# Fitting an antibody Fv to a *Xenorhabdus bovienii* protein

The surface that the binder covers is made of helices and their adjoining loops, with many charged side chains and a few aliphatic ones. It belongs to a putative DNA binding protein from *Xenorhabdus bovienii*.

Target sequence: MNAQRLVAARKARRVSQQELGEALGINPEQAIGRISRYERGVSTPAYKIVRQIAKILNMPSWYFYTEDDDFAEQVLILYRENNPNRLLITKLQEQVQAQEYQEYTDALKEIQKIIGSLKNL

Starting antibody Fv: VH: EVQLVQSGAEVKKPGESLKISCKGSGYTLTNYFVGWVRQMPGKGLEWMGIIIPNVGYIRYSPSFQGQVTISADKSITTAYLQWSSLKASDTAMYYCARRDDNGLMAYWGQGTLVTVSS VL: DIVMTQTPLSSPVTLGQPASISCRSSQSLQDKYGDYYLSWLQQRPGQPPRLLIYDASNLYSGVPDRFSGSGAGTDFTLKISRVEAEDVGVYYCMQSLQKPYTFGGGTKVEIK

A model of the two together, with the target as the first chain:
Amino acid sequence: MNAQRLVAARKARRVSQQELGEALGINPEQAIGRISRYERGVSTPAYKIVRQIAKILNMPSWYFYTEDDDFAEQVLILYRENNPNRLLITKLQEQVQAQEYQEYTDALKEIQKIIGSLKNL
Amino acid sequence: EVQLVQSGAEVKKPGESLKISCKGSGYTLTNYFVGWVRQMPGKGLEWMGIIIPNVGYIRYSPSFQGQVTISADKSITTAYLQWSSLKASDTAMYYCARRDDNGLMAYWGQGTLVTVSS
Amino acid sequence: DIVMTQTPLSSPVTLGQPASISCRSSQSLQDKYGDYYLSWLQQRPGQPPRLLIYDASNLYSGVPDRFSGSGAGTDFTLKISRVEAEDVGVYYCMQSLQKPYTFGGGTKVEIK
């Protein structure tokens, strides 16, 4: 998970670390500390937790796994336009994240190909 | 544009149950956070509780814990506030509120006046 | 719980004159990143609350620029540079740093 994406998304939605942690079901006393560790990259949340974060922050889960800012922005455009292929991209990335994190780069390349095909239409 | 439409005014007797609703509409309704606010006659605003239905998160303010039930429908477009047994002290205006896309409490319903009297 | 204390309780103002409303919180409303979780709401007579100011000092979209917010830590101020008839109502500060969210007691602005 890209820790900088978590910070950016949480701040953009004006959700405090306390609020995010509590919404995840973390004890109030531990909420800030655990979210802070995720945001500093000291601890990596499991994909199931990232999906919950995505729901709380109203972001597609794949957003937290993108390293290239231009790529992330273009896939967000498809997401906001309610393009049918956004659901396919989201589902593909969720399947890869649920099974293998080390295949993350390969999944992003496949998604980039899909986006390239949509731009040529 | 996002709109929050609440159910109509209610006149009830003590001991009766009540469920009021808050329906959100708009193509950009992307934040699932819903809060309920009470305003007793001539008084200020009080947060009652908050729900994020897509993750099953509900948090009541301490003075309202066990006094009301906050819920939402499966589509998460409608939130509810419910009493099992109304008291005269429940006479108030009730507002629902939602966050905008930036997490600001910018969307407010028109209010539901609940009057509980013999 | 974070206690929010507003002063004054009532602010009668001559039309066209400034008004100033104070809000004090029982603890800092600033997080580790320096972000503020303080909002100002307006409630006109017979209407629901309306968001005016967020993050202590930022004007919400569609709000006239005669409204301004300032403050830091635990002390915050809402100002109306020139009160108009449509500004009559009750003004609330609200913290959203931690649950339960809490409001100030309200300040009634009225034309004298």
């Amino acid at each position: 998970m890209n820790a900088q994406r978590l910070v950016a998304a949480r701040k953009a939605r004006r959700v405090s670390q306390q609020e995010l942690g509590e919404a995840l079901g973390i004890n109030p006393e531990q909420a800030i500390g655990r979210i802070s560790r995720y945001e500093r990259g000291v601890s990596t949340p499991a994909y199931k937790i990232v999906r919950q974060i995505a729901k709380i922050l109203n972001m597609p889960s794949w957003y937290f796994y993108t390293e290239d800012d231009d790529f992330a922005e273009q896939v967000l455009i498809l997401y906001r336009e309610n393009n049918p292929n956004r659901l396919l991209i989201t589902k593909l990335q969720e399947q890869v994240q649920a099974q293998e994190y080390q295949e993350y780069t390969d999944a992003l390349k496949e998604i980039q190909k899909i986006i390239g095909s949509l731009k040529n239409l | 544009e996002v709109q929050l439409v609440q159910s109509g005014a209610e006149v009830k007797k003590p001991g009766e149950s009540l469920k009021i609703s808050c329906k959100g509409s708009g193509y950009t309704l992307t934040n699932y956070f819903v809060g309920w606010v009470r305003q007793m006659p001539g008084k200020g605003l009080e947060w009652m509780g908050i729900i994020i239905p897509n993750v099953g998160y509900i948090r009541y303010s301490p003075s309202f814990q066990g006094q009301v039930t906050i819920s939402a429908d499966k589509s998460i477009t409608t939130a509810y506030l419910q009493w099992s047994s109304l008291k005269a002290s429940d006479t108030a205006m009730y507002y629902c509120a939602r966050r905008d896309d930036n997490g600001l409490m910018a969307y407010w319903g028109q209010g539901t006046l609940v009057t509980v009297s013999s | 719980d974070i206690v929010m204390t507003q002063t004054p309780l009532s602010s009668p103002v001559t039309l066209g004159q400034p008004a100033s409303i104070s809000c004090r919180s029982s603890q800092s409303l600033q997080d580790k990143y320096g972000d503020y979780y303080l909002s100002w709401l307006q409630q006109r007579p017979g209407q629901p609350p309306r968001l005016l100011i967020y993050d202590a000092s930022n004007l919400y979209s569609g709000v006239p620029d005669r409204f301004s917010g300032s403050g830091a830590g635990t002390d915050f101020t809402l100002k109306i540079s020139r009160v108009e008839a449509e500004d009559v109502g009750v003004y609330y500060c609200m913290q959203s740093l931690q649950k339960p969210y809490t409001f100030g007691g309200g300040t009634k602005v009225e034309i004298k």

All structures and binding outcomes here are predictions, with no experimental measurements behind them. Numbering runs sequentially along each chain rather than by an antibody scheme. Each candidate is compared with the current lead, initially the starting design, which has no reliable position on the target.

## The CDR-L1, CDR-H2 and CDR-H3 loops

Problem: What does light-chain Y33G, which strips the side chain from a CDR-L1 tyrosine, do?

Solution: It is predicted to impair binding. Neither version docks reliably, so contacts cannot explain the result.

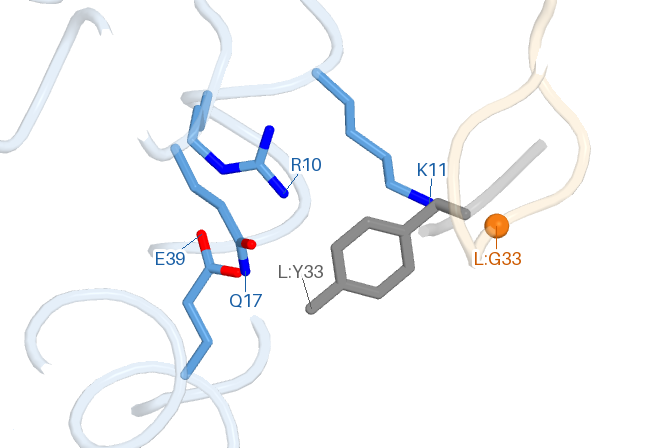
Light-chain Y33G (old side chain gray, new orange) with target Arg10, Lys11, Gln17 and Glu39 (blue). Only one of the repeated predictions is pictured each time, with dashes for its possible hydrogen bonds; the description keeps to bonds found in a majority of the models.

Problem: How does heavy-chain Y57L, an aromatic-to-aliphatic substitution in CDR-H2, fare?

Solution: It comes out behind in the prediction. Leucine offers hydrophobic bulk without a ring, and the placement remains uncertain.

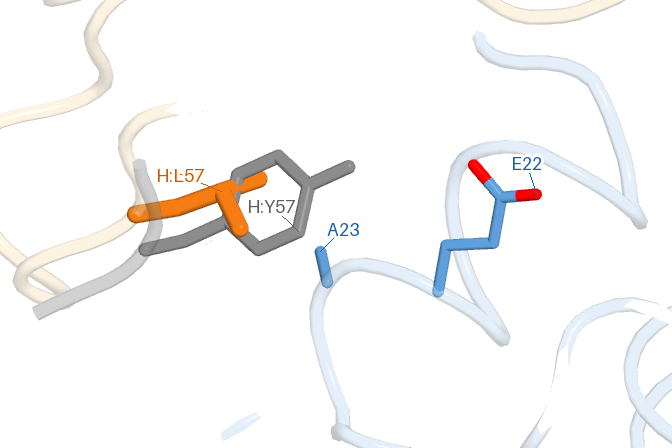
Heavy-chain Y57L with target Glu22 and Ala23.

Problem: What happens when heavy-chain G103Y adds an aromatic ring to CDR-H3?

Solution: The substitution is predicted to be deleterious. Tyrosine might crowd or stiffen the loop, but no dependable complex is available to show this.

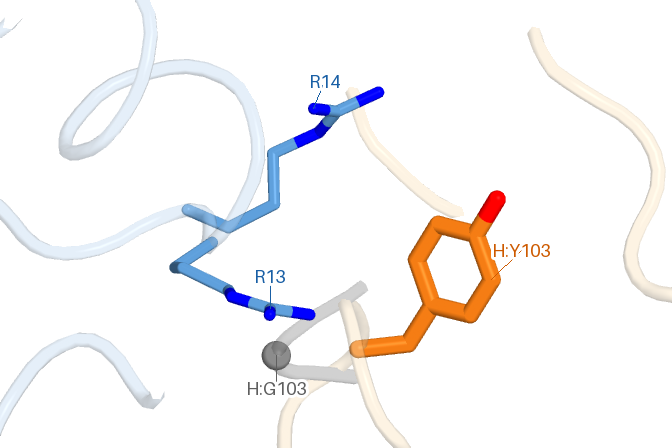
Heavy-chain G103Y with target Arg13 and Arg14.

Problem: What is the effect of light-chain Y33H, which puts a smaller, more polar ring in CDR-L1?

Solution: It is predicted to impair binding, with docking still unresolved. Both glycine and histidine trail tyrosine, suggesting that its size or hydroxyl matters.

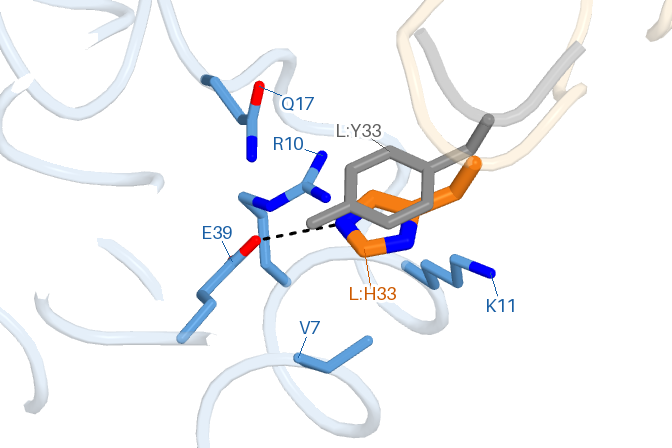
Light-chain Y33H with target Val7, Arg10, Lys11, Gln17 and Glu39.

Problem: How does heavy-chain G103L, adding a branched hydrocarbon to CDR-H3, compare with the current lead?

Solution: It comes out behind in the prediction. No contacts can be trusted, but as with tyrosine here, bulk may be the difficulty.

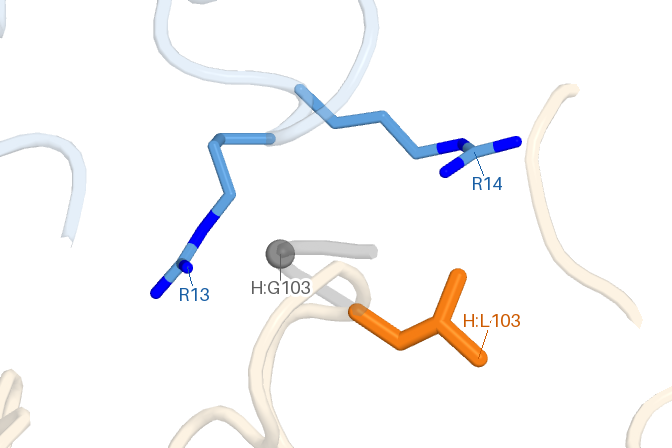
Heavy-chain G103L with target Arg13 and Arg14.

Problem: What follows from heavy-chain L104F, which makes the next CDR-H3 residue aromatic?

Solution: It is predicted to be deleterious. The antibody is not securely placed before or after, leaving the cause open.

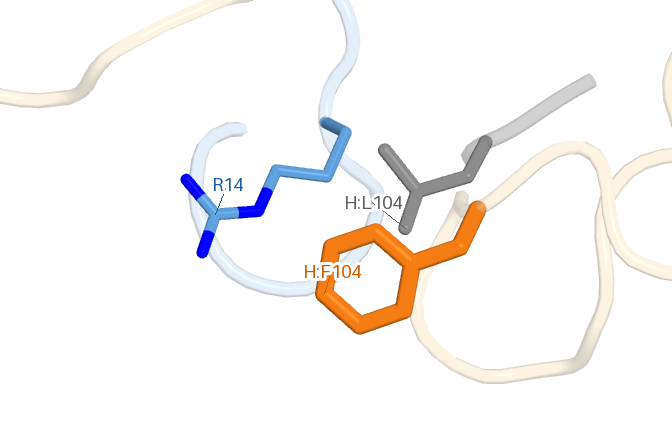
Heavy-chain L104F with target Arg14.

Problem: What about heavy-chain L104Y, which brings both a ring and a hydroxyl?

Solution: This too is predicted to impair binding, again without a settled complex. Leucine may fit this position better than a flat ring does.

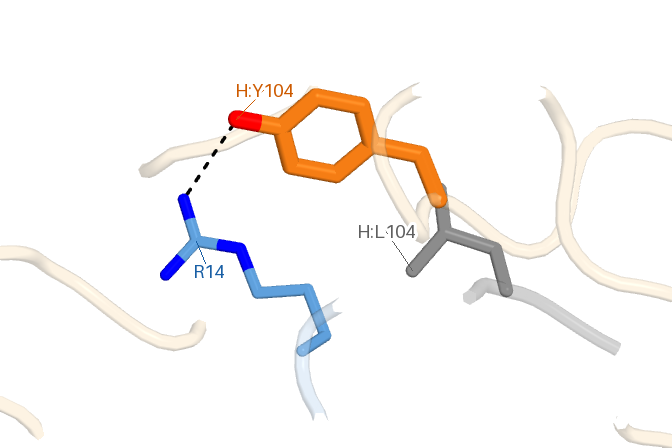
Heavy-chain L104Y with target Arg14.

Problem: Where does heavy-chain Y57I, a beta-branched substitution in CDR-H2, leave the design?

Solution: The candidate comes out behind in the prediction, and its contacts are uncertain. Neither aliphatic replacement matches tyrosine, hinting that the ring is useful.

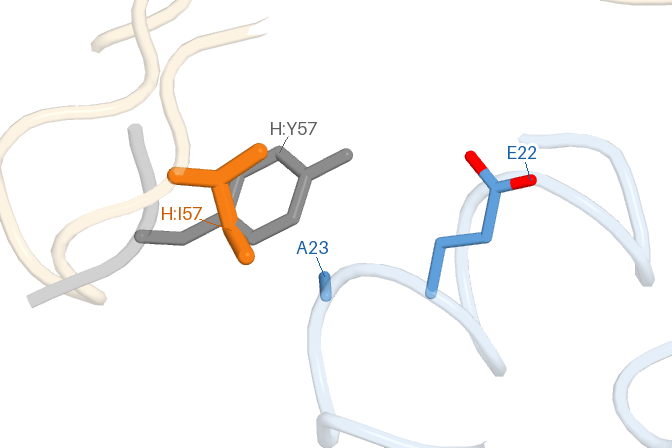
Heavy-chain Y57I with target Glu22 and Ala23.

Problem: What does heavy-chain G103T, with its small polar side chain, do in CDR-H3?

Solution: It is predicted to be neutral, and glycine stays. Docking remains unclear, but the position seems to tolerate a small residue better than leucine or tyrosine.

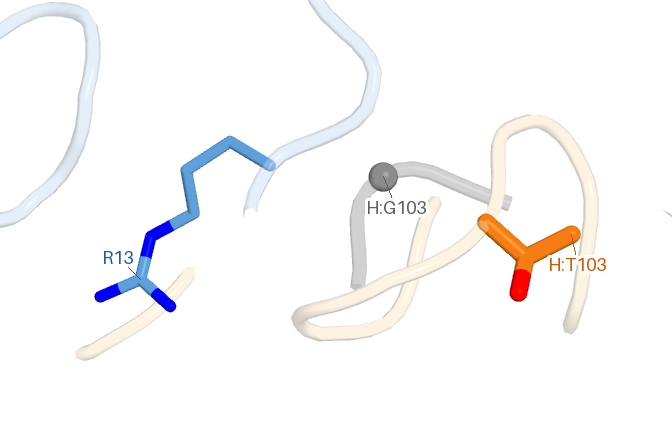
Heavy-chain G103T with target Arg13.

Problem: What happens when heavy-chain R99A removes a positive charge from CDR-H3?

Solution: The candidate comes out about level in the prediction, so arginine stays. Alanine makes no consistent target contact, and the starting complex is too uncertain to show what arginine contributes.

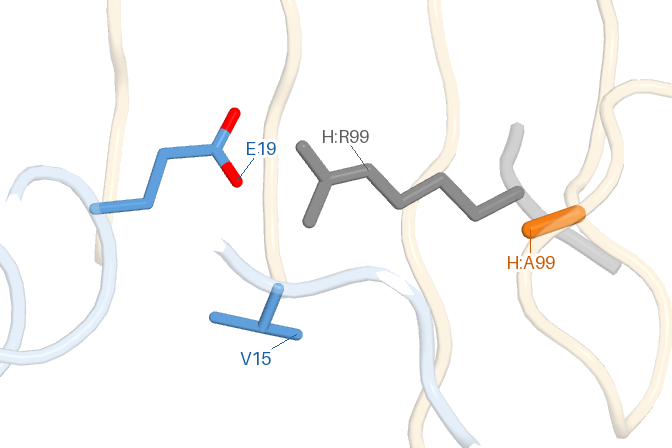
Heavy-chain R99A with target Val15 and Glu19.

Problem: How does heavy-chain Y57F, which removes a hydroxyl from CDR-H2, fare?

Solution: It is predicted to improve binding greatly and becomes the current lead. Where the tyrosine version has no reliable placement, heavy-chain Phe57 rests against target Glu22 and Ala23 on a helix.

The alanine methyl and the glutamate's hydrocarbon stem plausibly offer a nonpolar shelf. Given the leucine and isoleucine results, this patch appears to prefer a flat ring without a hydroxyl.

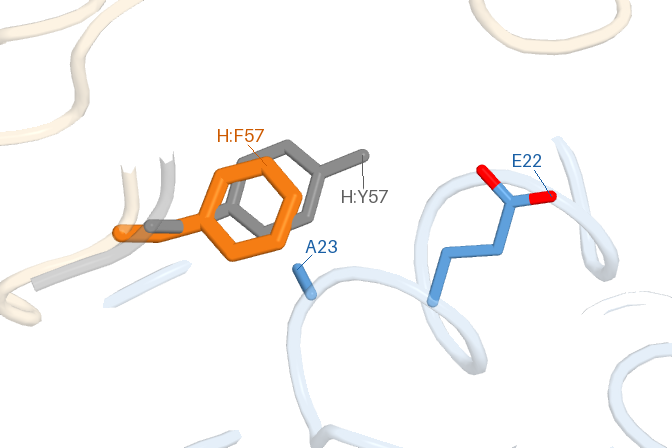
Heavy-chain Y57F with target Glu22 and Ala23.

## CDR-H1 and the surrounding binding loops

Problem: With heavy-chain Phe57 in place, what does heavy-chain F33W, enlarging a CDR-H1 ring, do?

Solution: It is predicted to be beneficial and is carried forward. Phenylalanine only grazes target Glu19, whereas tryptophan lies against target Val15 and Ile56 and hydrogen-bonds to the Ile56 backbone. Heavy-chain Arg99 also gains hydrogen bonds to the backbone of target Arg13 and Arg14. The indole probably helps through its broader surface and an NH donor that phenylalanine lacks.

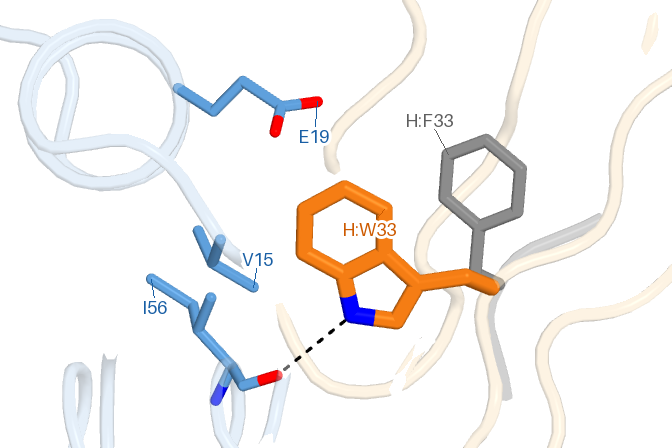
Heavy-chain F33W with target Val15, Glu19 and Ile56.

Problem: What results from heavy-chain R59F, exchanging a CDR-H2 charge for a ring?

Solution: It is predicted to be neutral and is not kept. Arginine's salt bridge to target Glu22 gives way to nonpolar contact with Glu22 and Ala23, apparently an even trade.

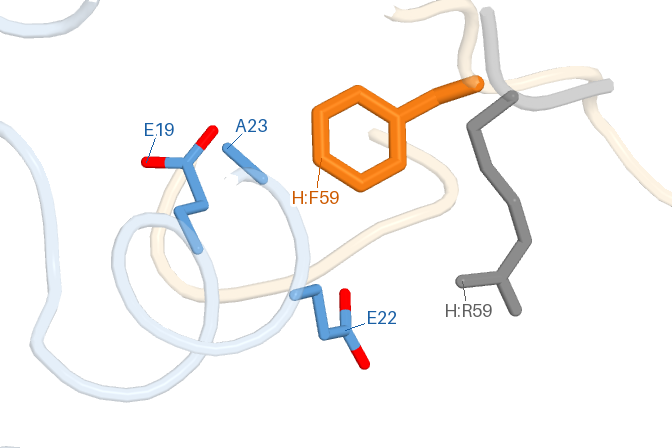
Heavy-chain R59F with target Glu19, Glu22 and Ala23.

Problem: How does light-chain D35P, replacing a CDR-L1 acid with rigid proline, compare?

Solution: It comes out about level in the prediction, and aspartate stays. The salt bridge to target Lys11 disappears, and proline only brushes target Arg14. Heavy-chain Trp33 loses its packing against target Ile56, and light-chain Tyr33 its hydrogen bond to target Glu39.

Light-chain Asp31 may compensate: it gains a salt bridge to target Arg10, contact with Ser16 and a hydrogen bond to the Gln17 backbone.

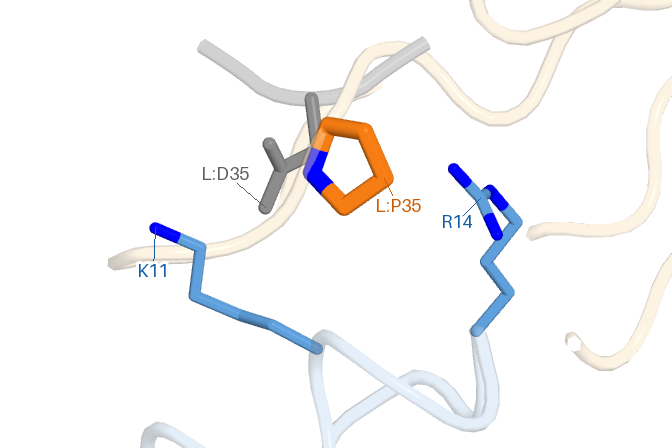
Light-chain D35P with target Lys11 and Arg14.

## Side chains within CDR-H2 and CDR-H3

Problem: What does heavy-chain V55L, lengthening an aliphatic CDR-H2 side chain, do?

Solution: It is predicted to impair binding, so valine stays. Both residues sit against target Lys55 and Ile56, but with leucine, heavy-chain Trp33 loses its packing against Ile56. The added bulk may disturb a neighbor while finding no new partner.

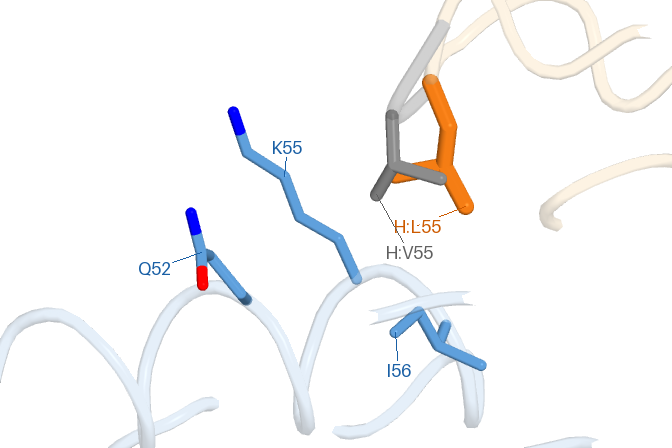
Heavy-chain V55L with target Gln52, Lys55 and Ile56.

Problem: What happens when heavy-chain N102D turns a CDR-H3 amide into an acid?

Solution: The candidate comes out ahead in the prediction and becomes the current lead. The residue's backbone still hydrogen-bonds to target Arg14, while the carboxylate adds a salt bridge to target Arg80. Complementary charge with little change in shape is a likely reason for the gain.

Other new contacts may contribute: heavy-chain Arg98 forms a salt bridge with target Glu81, heavy-chain Tyr27 meets target Asn82, and heavy-chain Trp33 leans on target Glu19.

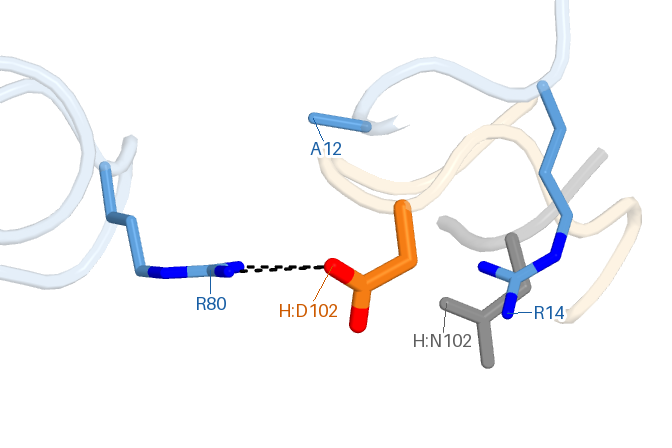
Heavy-chain N102D with target Ala12, Arg14 and Arg80.

Problem: What is the effect of heavy-chain I52L, which moves a side-chain branch in CDR-H2?

Solution: It is predicted to improve binding and is kept. Isoleucine scarcely reaches target Ala23, whereas leucine nestles against target Ile56, suggesting a better hydrophobic fit at the same size. Heavy-chain Asn54 gains contact with target Lys55 and a hydrogen bond to its backbone, and light-chain Tyr33 settles against target Lys11.

In exchange, heavy-chain Tyr27 and Trp33 lose their packing against target Asn82 and Val15, respectively, and heavy-chain Arg99 loses its hydrogen bond to the target Arg13 backbone.

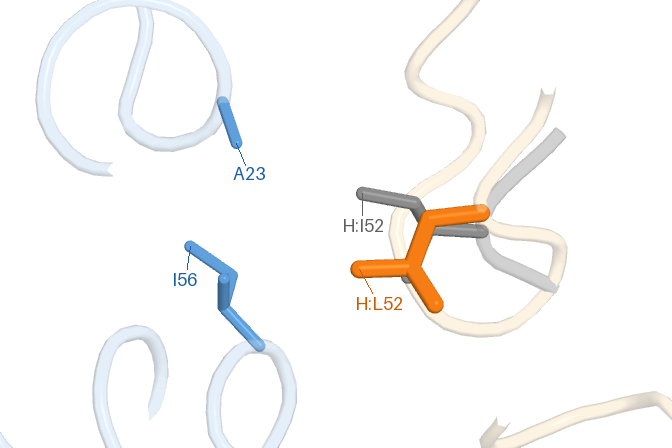
Heavy-chain I52L with target Ala23 and Ile56.

## The whole interface

The best design overall carries heavy-chain F33W + I52L + Y57F + N102D. It comes out far ahead of the start in the prediction, with a confidently modelled interface.

Final sequence: VH: EVQLVQSGAEVKKPGESLKISCKGSGYTLTNYWVGWVRQMPGKGLEWMGIILPNVGFIRYSPSFQGQVTISADKSITTAYLQWSSLKASDTAMYYCARRDDDGLMAYWGQGTLVTVSS VL: DIVMTQTPLSSPVTLGQPASISCRSSQSLQDKYGDYYLSWLQQRPGQPPRLLIYDASNLYSGVPDRFSGSGAGTDFTLKISRVEAEDVGVYYCMQSLQKPYTFGGGTKVEIK

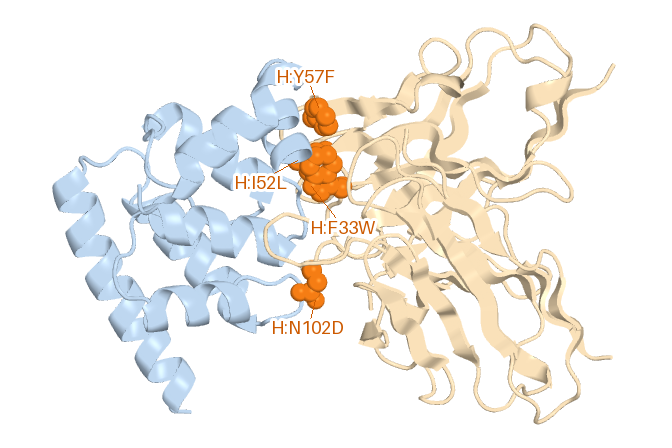
The final complex, with the target pale blue, the binder pale orange and side chains that differ from the start as orange spheres.

The predictions favor closely fitted nonpolar side chains against the target's helices: heavy-chain Phe57 on target Glu22 and Ala23, and heavy-chain Leu52 and Val55 around target Ile56. They also prefer tryptophan to phenylalanine at heavy-chain position 33, although its contacts shift with later substitutions.

Around these positions, they favor complementary charge. Heavy-chain Asp102 pairs with target Arg80, and heavy-chain Arg59, Arg98 and Arg99 with target Glu22, Glu81 and Glu19, respectively. Light-chain Asp35, Asp55 and Lys99 likewise pair with target Lys11, Arg14 and Glu19. Not every bridge appears essential, since heavy-chain R59F and light-chain D35P are predicted to be neutral.

The predictions also favor keeping light-chain Tyr33, which covers target Val7 and Lys11 and hydrogen-bonds to Glu39, and heavy-chain Leu104, which lies against target Arg14. They argue against shrinking that tyrosine and, in the heavy chain, against aliphatic residues at 57, leucine at 55, bulky residues at 103 and aromatic rings at 104.